# Designing a minibinder against a Microgenomates nuclease domain protein

The target was the Phage-Barnase-EndoU-ColicinE5/D-RelE like nuclease 3 domain-containing protein from the Microgenomates group.

Target sequence: MATLYKLYKKHIKGSPVKAIVFDFCVHVCSLTNDVAREGEFTGKKVHMKGRSVKHLYDKRPAEEFEFVMRHVEQVVKFPDRLYVNRGSKTGDFLFYKKIDEGVYLCSVEKTDETDPEDGVSRMNYIVTCFRMRKESYLNNYELLRDWKVDIPSS

Starting minibinder: NREEEEDRAFVRELRASPYPESYFANLYRILKDGDEGVRVSRSVFKRSLRVLSKLGYSEEDLELLRRAYEEALQ

Predicted complex (target, then binder):
Amino acid sequence: MATLYKLYKKHIKGSPVKAIVFDFCVHVCSLTNDVAREGEFTGKKVHMKGRSVKHLYDKRPAEEFEFVMRHVEQVVKFPDRLYVNRGSKTGDFLFYKKIDEGVYLCSVEKTDETDPEDGVSRMNYIVTCFRMRKESYLNNYELLRDWKVDIPSS
Amino acid sequence: NREEEEDRAFVRELRASPYPESYFANLYRILKDGDEGVRVSRSVFKRSLRVLSKLGYSEEDLELLRRAYEEALQ
């Protein structure tokens, strides 16, 4: 069971819409070396802030949100595709993964913030994660890597 | 200064909330539970104390948070 899902259930689930929660920081997972290379991530740690989780909880359909909280680690560690938004901000990456019959997108912000525990690692934050409704969402993003077409032959 | 403006903005956000007590309760619960993998940075915690003080929480209430934070560090 992912640590993020357990914390959501303990501290956010059941809270009223628009209740303000503490903005805790939870380590969700670390990027694989392959993903870190493709996105030029110098730090591999990926976190999510409590208010981001609360925002999604309030905004998204309940079934979608529950699924996302259980699978976000899989989307970030083993994406099918990685995109970047070069048009509006530095460090805005979109992780794309097909799971069952749906496509899930996880937006990750690469920041200049250094992890206070080691003094060197750059912090990355999940900003949002959701089920993609329309492929046109991807129009604002440049594809960096598609792992489904580059799988080495065995 | 920027810190003071950010604190005032957060005070306004909490005052506008339909659930004004939820922030204190949520913070206290997170600190008492001490969940592995959760961080409460010292700077974020100190801001929480400043903001809650401006919202009129008593020193007794703030001391509950301080004790919970110190225990969570152990």

All structures and binding effects described here were computed, and none was measured.

## The helices facing target Ile20 and Phe22

The first round combined Phe10→Val, Glu13→Trp and Leu27→Ile in the binder, and the variant ranked far lower than the starting design. Phe10 and Glu13, in helix 1, had packed against target Ile20, with Glu13 also forming a salt bridge to target Arg51. Leu27, in helix 2, had rested on target Phe22. The variant could not be placed reliably on the target, and no single replacement could be blamed.

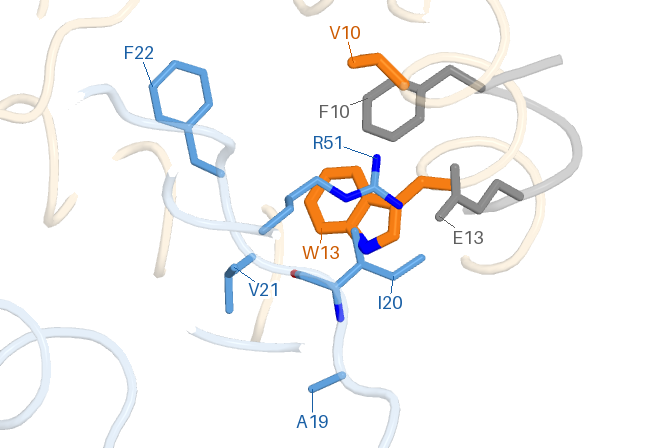
Glu13→Trp and Phe10→Val overlaid on the earlier pose near target Ile20, Phe22 and Arg51, with old side chains gray, new ones orange and target residues blue. The close-ups each come from a single predicted structure, whose polar contacts are dashed; only those that persist from model to model count as bonds in the text.

With Ser22→Asp, in helix 2, the modelled interface deteriorated sharply. The serine had hydrogen-bonded to the backbone of target Ile20, whereas the variant had no dependable pose. A carboxylate may be costly to bury beside this largely nonpolar stretch.

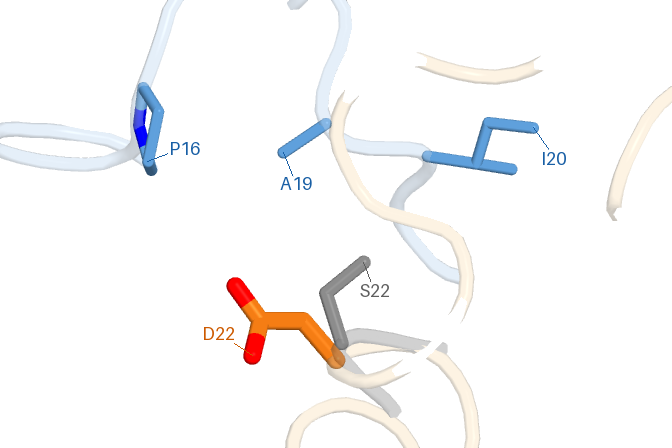
Ser22→Asp overlaid on the earlier pose beside target Pro16, Ala19 and Ile20.

## The loop after helix 2

Arg39→Phe was predicted to be severely damaging. This loop arginine had paired its backbone with target Cys25, hydrogen-bonded to target His47 and formed salt bridges with target Asp115 and Glu117. No convincing complex emerged with phenylalanine, which probably suits such polar, acidic surroundings poorly.

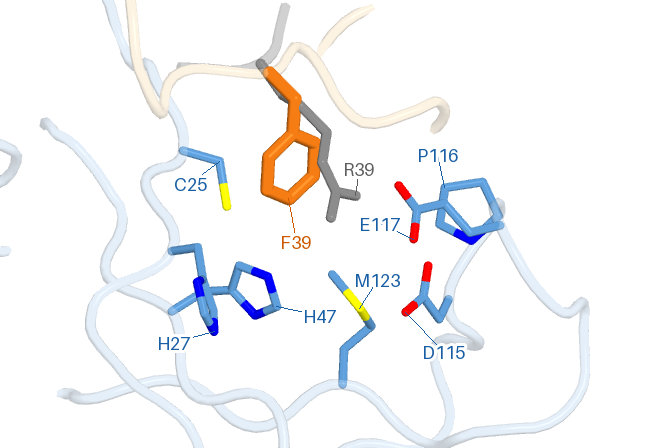
Arg39→Phe among target Cys25, His47, Asp115 and Glu117.

Further along the loop, Ser41→Arg was predicted to be tolerated, ranking about level with the starting design. The serine had made no consistent contact, while arginine reached the target's Glu113 through a salt bridge, Tyr125 through a hydrogen bond and Pro116 through packing. These additions brought no clear gain, and the starting design remained the running best.

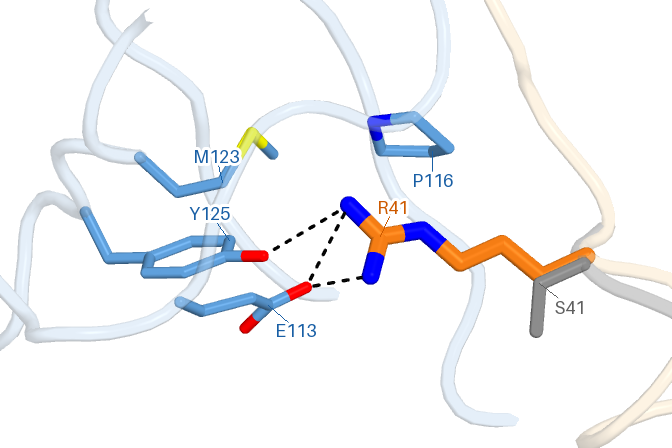
Ser41→Arg near target Glu113, Pro116 and Tyr125.

## Helix 2 and its flanking loops

Round five introduced Arg29→Pro, which ranked far lower. Arg29 had only grazed target Lys10 and His11, so lost contacts hardly explained why the binding pose became uncertain. Proline lacks the amide hydrogen needed within a helix and probably distorted helix 2.

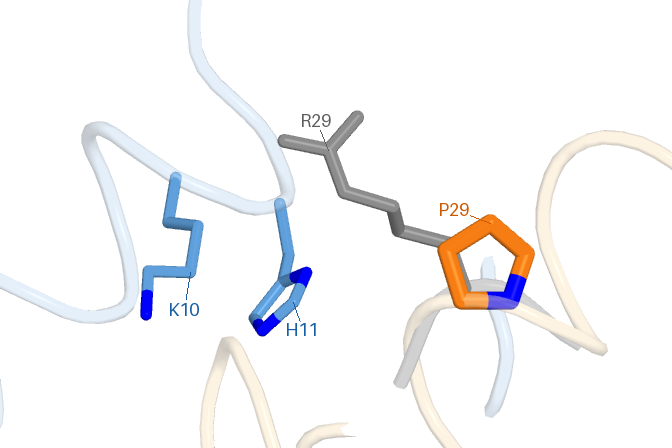
Arg29→Pro overlaid on the earlier pose next to target Lys10 and His11.

The modelled interface improved with Tyr19→Glu, in the loop preceding helix 2. Tyrosine had packed on target Pro16 and Ala19; glutamate kept only Pro16, but binder Pro18 now settled against target Pro16, Lys18 and Ala19. Removing the ring may have let the loop seat better, although some contacts disappeared, including the hydrogen bond from binder Ser22. This variant became the running best.

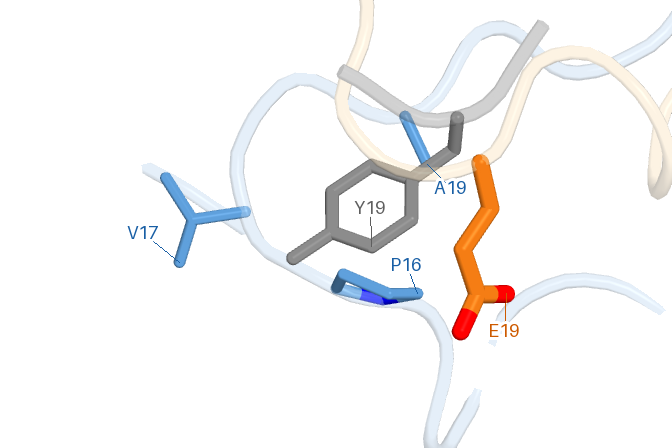
Tyr19→Glu beside target Pro16, Val17 and Ala19.

Ile30→Asn followed and was predicted to be highly damaging. From helix 2, the isoleucine had packed against the rings of target His11, Phe22 and Phe24. A polar amide would be expected to fill this aromatic site badly, and the variant found no reliable binding position.

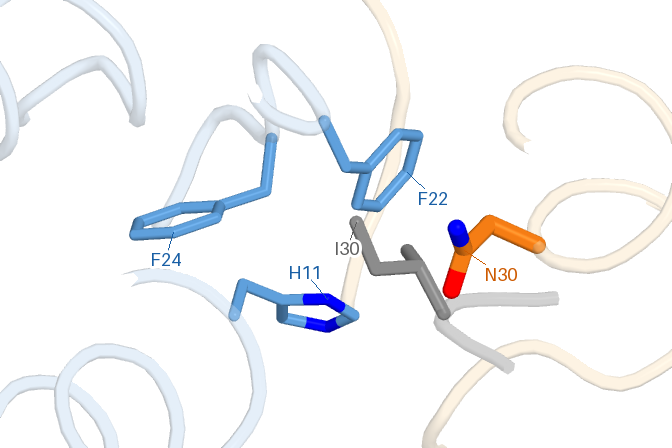
Ile30→Asn facing target His11, Phe22 and Phe24.

Round eight applied Ser41→Arg to the design carrying Glu19, and it was predicted to be advantageous. Where serine had lacked a steady partner, arginine formed a salt bridge with target Glu113, despite lying near the positive charge of target Lys49. The contacts did not explain why the same replacement had been neutral earlier. Arg41 joined Glu19 in the running best.

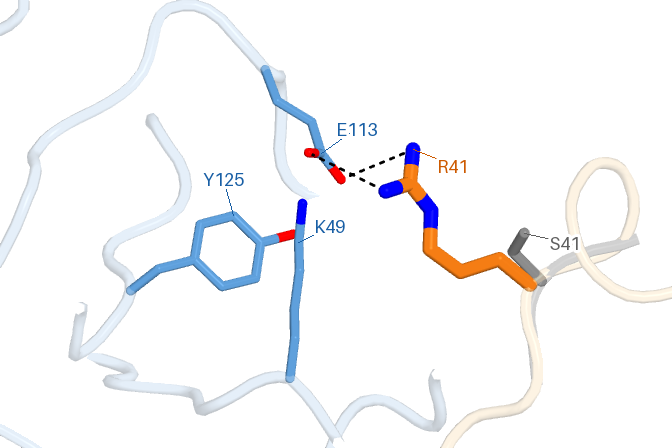
Ser41→Arg with target Lys49, Glu113 and Tyr125.

After Tyr23→Val, the modelled interface deteriorated greatly. This helix 2 tyrosine had spanned target Ile20, Val21 and Phe22, and the variant lacked a well-defined pose. Valine was probably too short to cover that hydrophobic stretch, and it also favors helices only weakly.

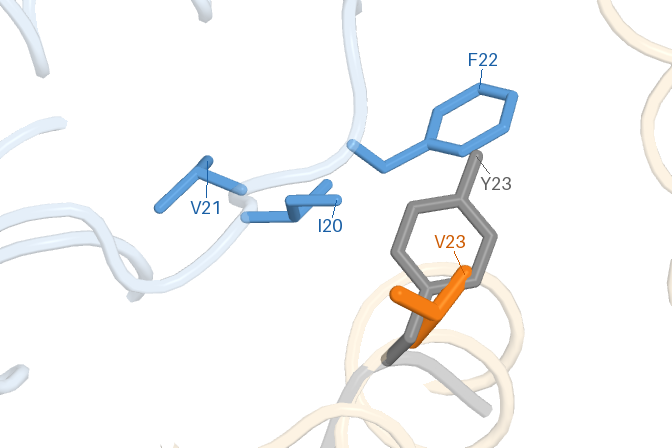
Tyr23→Val against target Ile20, Val21 and Phe22.

Asn26→Leu, Leu27→Met and Arg39→Glu together ranked far below the running best, with no trustworthy pose. Asn26 had hydrogen-bonded to the backbone of target His11 and Phe22, and Leu27 had packed on that phenylalanine. Arg39 had paired with the backbone of target Cys25 and touched target Pro116. Leucine's side chain cannot hydrogen-bond, and glutamate would bring negative charge toward an acidic region; either could have contributed.

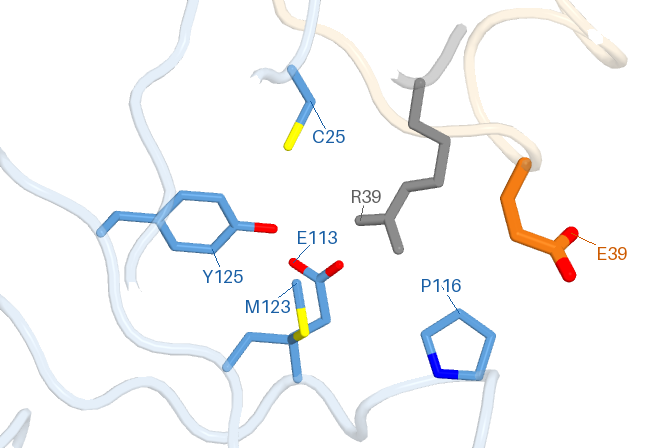
Arg39→Glu overlaid on the earlier pose near target Cys25, Glu113, Pro116 and Tyr125.

The next combination, Tyr23→Leu, Leu27→Met and Val40→Trp, was predicted to be very damaging. All three original residues had packed on target Phe22, and the variant could not be positioned with confidence. Loss of the tyrosine ring or crowding by tryptophan was a plausible cause, but the effects were not separated.

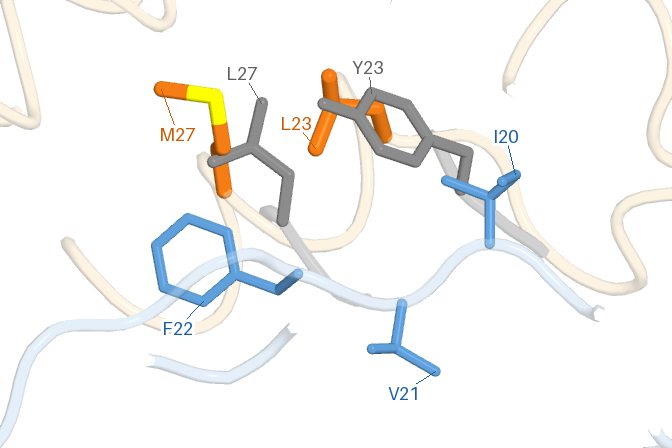
Tyr23→Leu and Leu27→Met beside target Ile20, Val21 and Phe22.

In round twelve, Glu19→Phe ranked much lower. Like the original tyrosine, phenylalanine packed on target Ala19 as well as Pro16, while binder Pro18 lost its contacts with both. Gains at binder Asp35, against target Lys10 and His11, evidently did not compensate. Together with round six, this suggested that a ring at position 19 keeps Pro18 from seating on the target.

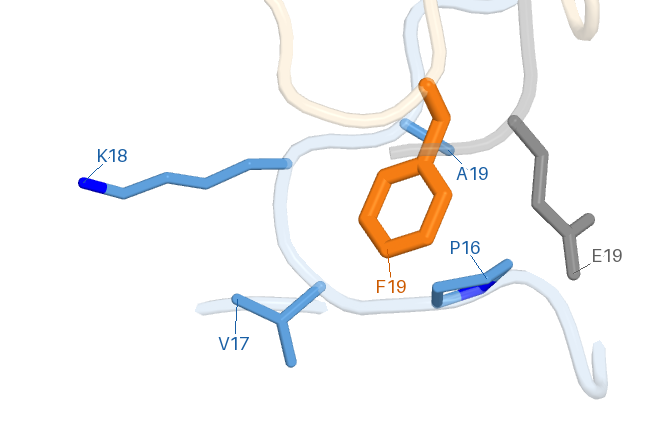
Glu19→Phe near target Pro16, Lys18 and Ala19.

## The contact faces of helices 1 and 2

Glu13→Ala, Ile30→Val and Arg41→Met, made together, caused the modelled interface to deteriorate markedly, leaving the pose unresolved. The replacements removed the charges that had paired with target Arg51 and Glu113, and shortened the side chain against target His11, Phe22 and Phe24. Their individual costs remained unknown.

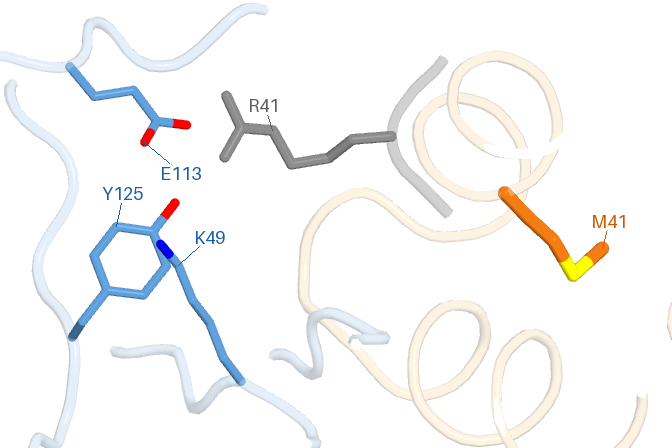
Arg41→Met overlaid on the earlier pose near target Lys49, Glu113 and Tyr125.

Ser22→Ala, Asn26→Gln and Leu27→Met ranked higher as a set. Alanine, like the serine by this stage, made no persistent contact. Glutamine preserved the hydrogen bonds to the backbone of target His11 and Phe22 and the packing on target Val21, while methionine stayed on Phe22. Elsewhere, binder Phe10 gained contact with target Arg51 as Glu13 lost its salt bridge there, binder Val38 moved onto target Phe24, and binder Arg39 hydrogen-bonded to target Tyr125.

All three new residues favor helices, so a steadier helix 2 may have helped, though none could be credited alone. Met27 had also appeared in two much lower-ranking combinations, making their other replacements the likelier causes. The whole set entered the running best.

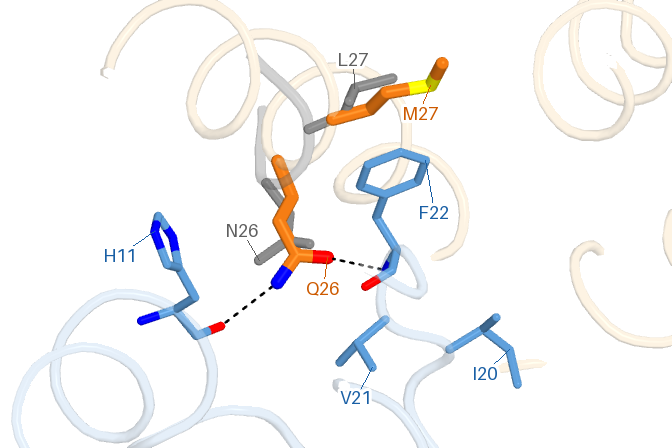
Asn26→Gln and Leu27→Met facing target His11, Val21 and Phe22.

Leu14→Pro, Glu19→Ala and Ile30→Glu were jointly predicted to be severely damaging. Leu14 had packed on target Ile20, Glu19 on target Pro16, and Ile30 in the aromatic site. No credible pose remained. Proline could have disrupted helix 1, and glutamate at position 30 would put a charge where asparagine had already fared poorly.

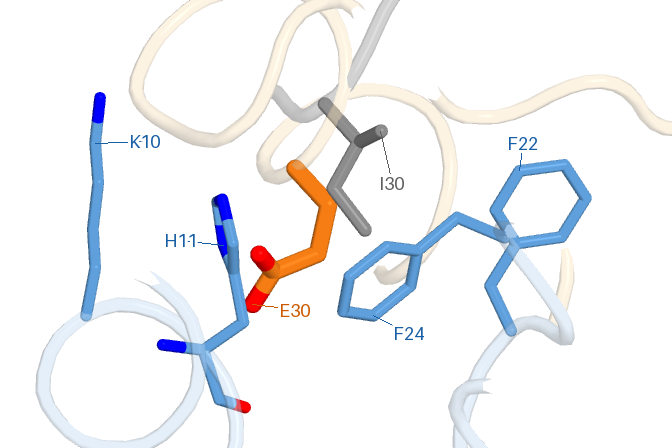
Ile30→Glu overlaid on the earlier pose among target Lys10, His11, Phe22 and Phe24.

Phe10→Tyr was predicted to be tolerated, leaving the ranking essentially unchanged. The ring still packed on target Ile20, and a hydrogen bond to target Arg51 took the place of packing against it. Binder Glu13 also regained its salt bridge with Arg51. Either ring appeared to serve, and the running best kept phenylalanine.

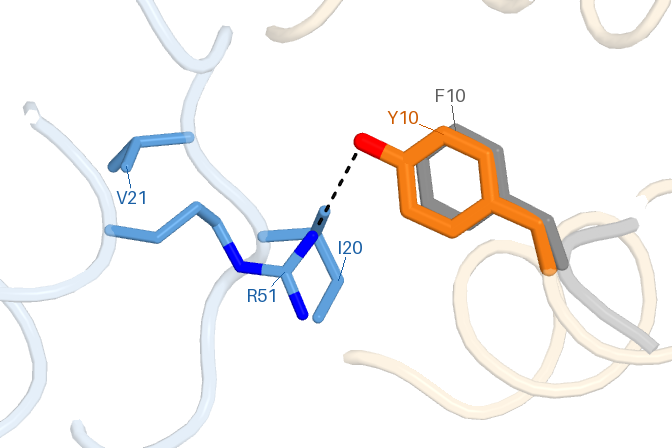
Phe10→Tyr beside target Ile20, Val21 and Arg51.

## What the predictions favor at this interface

The best design overall came from round fourteen and carried Tyr19→Glu, Ser22→Ala, Asn26→Gln, Leu27→Met and Ser41→Arg. It ranked far higher than the starting design, with a confidently modelled interface.

Final minibinder: NREEEEDRAFVRELRASPEPEAYFAQMYRILKDGDEGVRVRRSVFKRSLRVLSKLGYSEEDLELLRRAYEEALQ

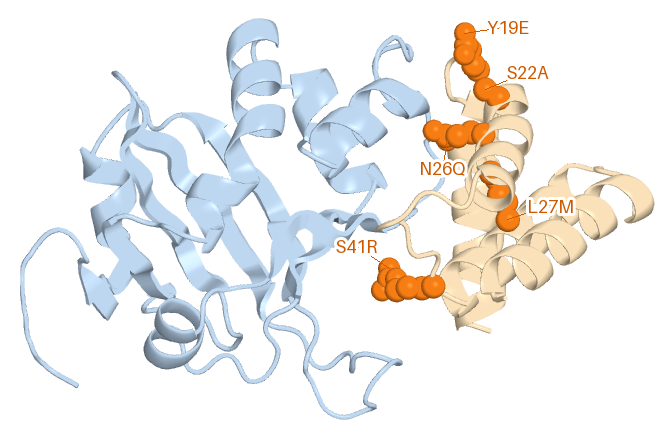
The final complex, with the target pale blue, the binder pale orange and side chains that differ from the start shown as orange spheres.

The predictions favored hydrophobic coverage of the target stretch from Ile20 to Phe24. Binder Phe10 and Leu14 lay on target Ile20, while binder Tyr23, Met27, Ile30, Val40 and Val44 surrounded target Phe22. Single replacements supported a large ring at position 23 and a nonpolar side chain at 30, and position 10 accepted phenylalanine or tyrosine. At 26, an amide able to hydrogen-bond to the target backbone was present in every running best.

In the loop after helix 2, binder Gly37 and Arg39 paired backbone to backbone with target His27 and Cys25. Arginine was favored at 39 and, more conditionally, at 41. In the final model, Arg39 held the salt bridge to target Glu113 and Arg41 lay against target Lys49. Binder Asp33 and Asp35 complemented the charge of target Lys10. In the loop before helix 2, glutamate was preferred at 19, apparently leaving room for binder Pro18 to pack.

The predictions argued against an aromatic ring at binder positions 19 or 39, aspartate at 22, valine at 23, a polar side chain at 30 and proline within helix 2.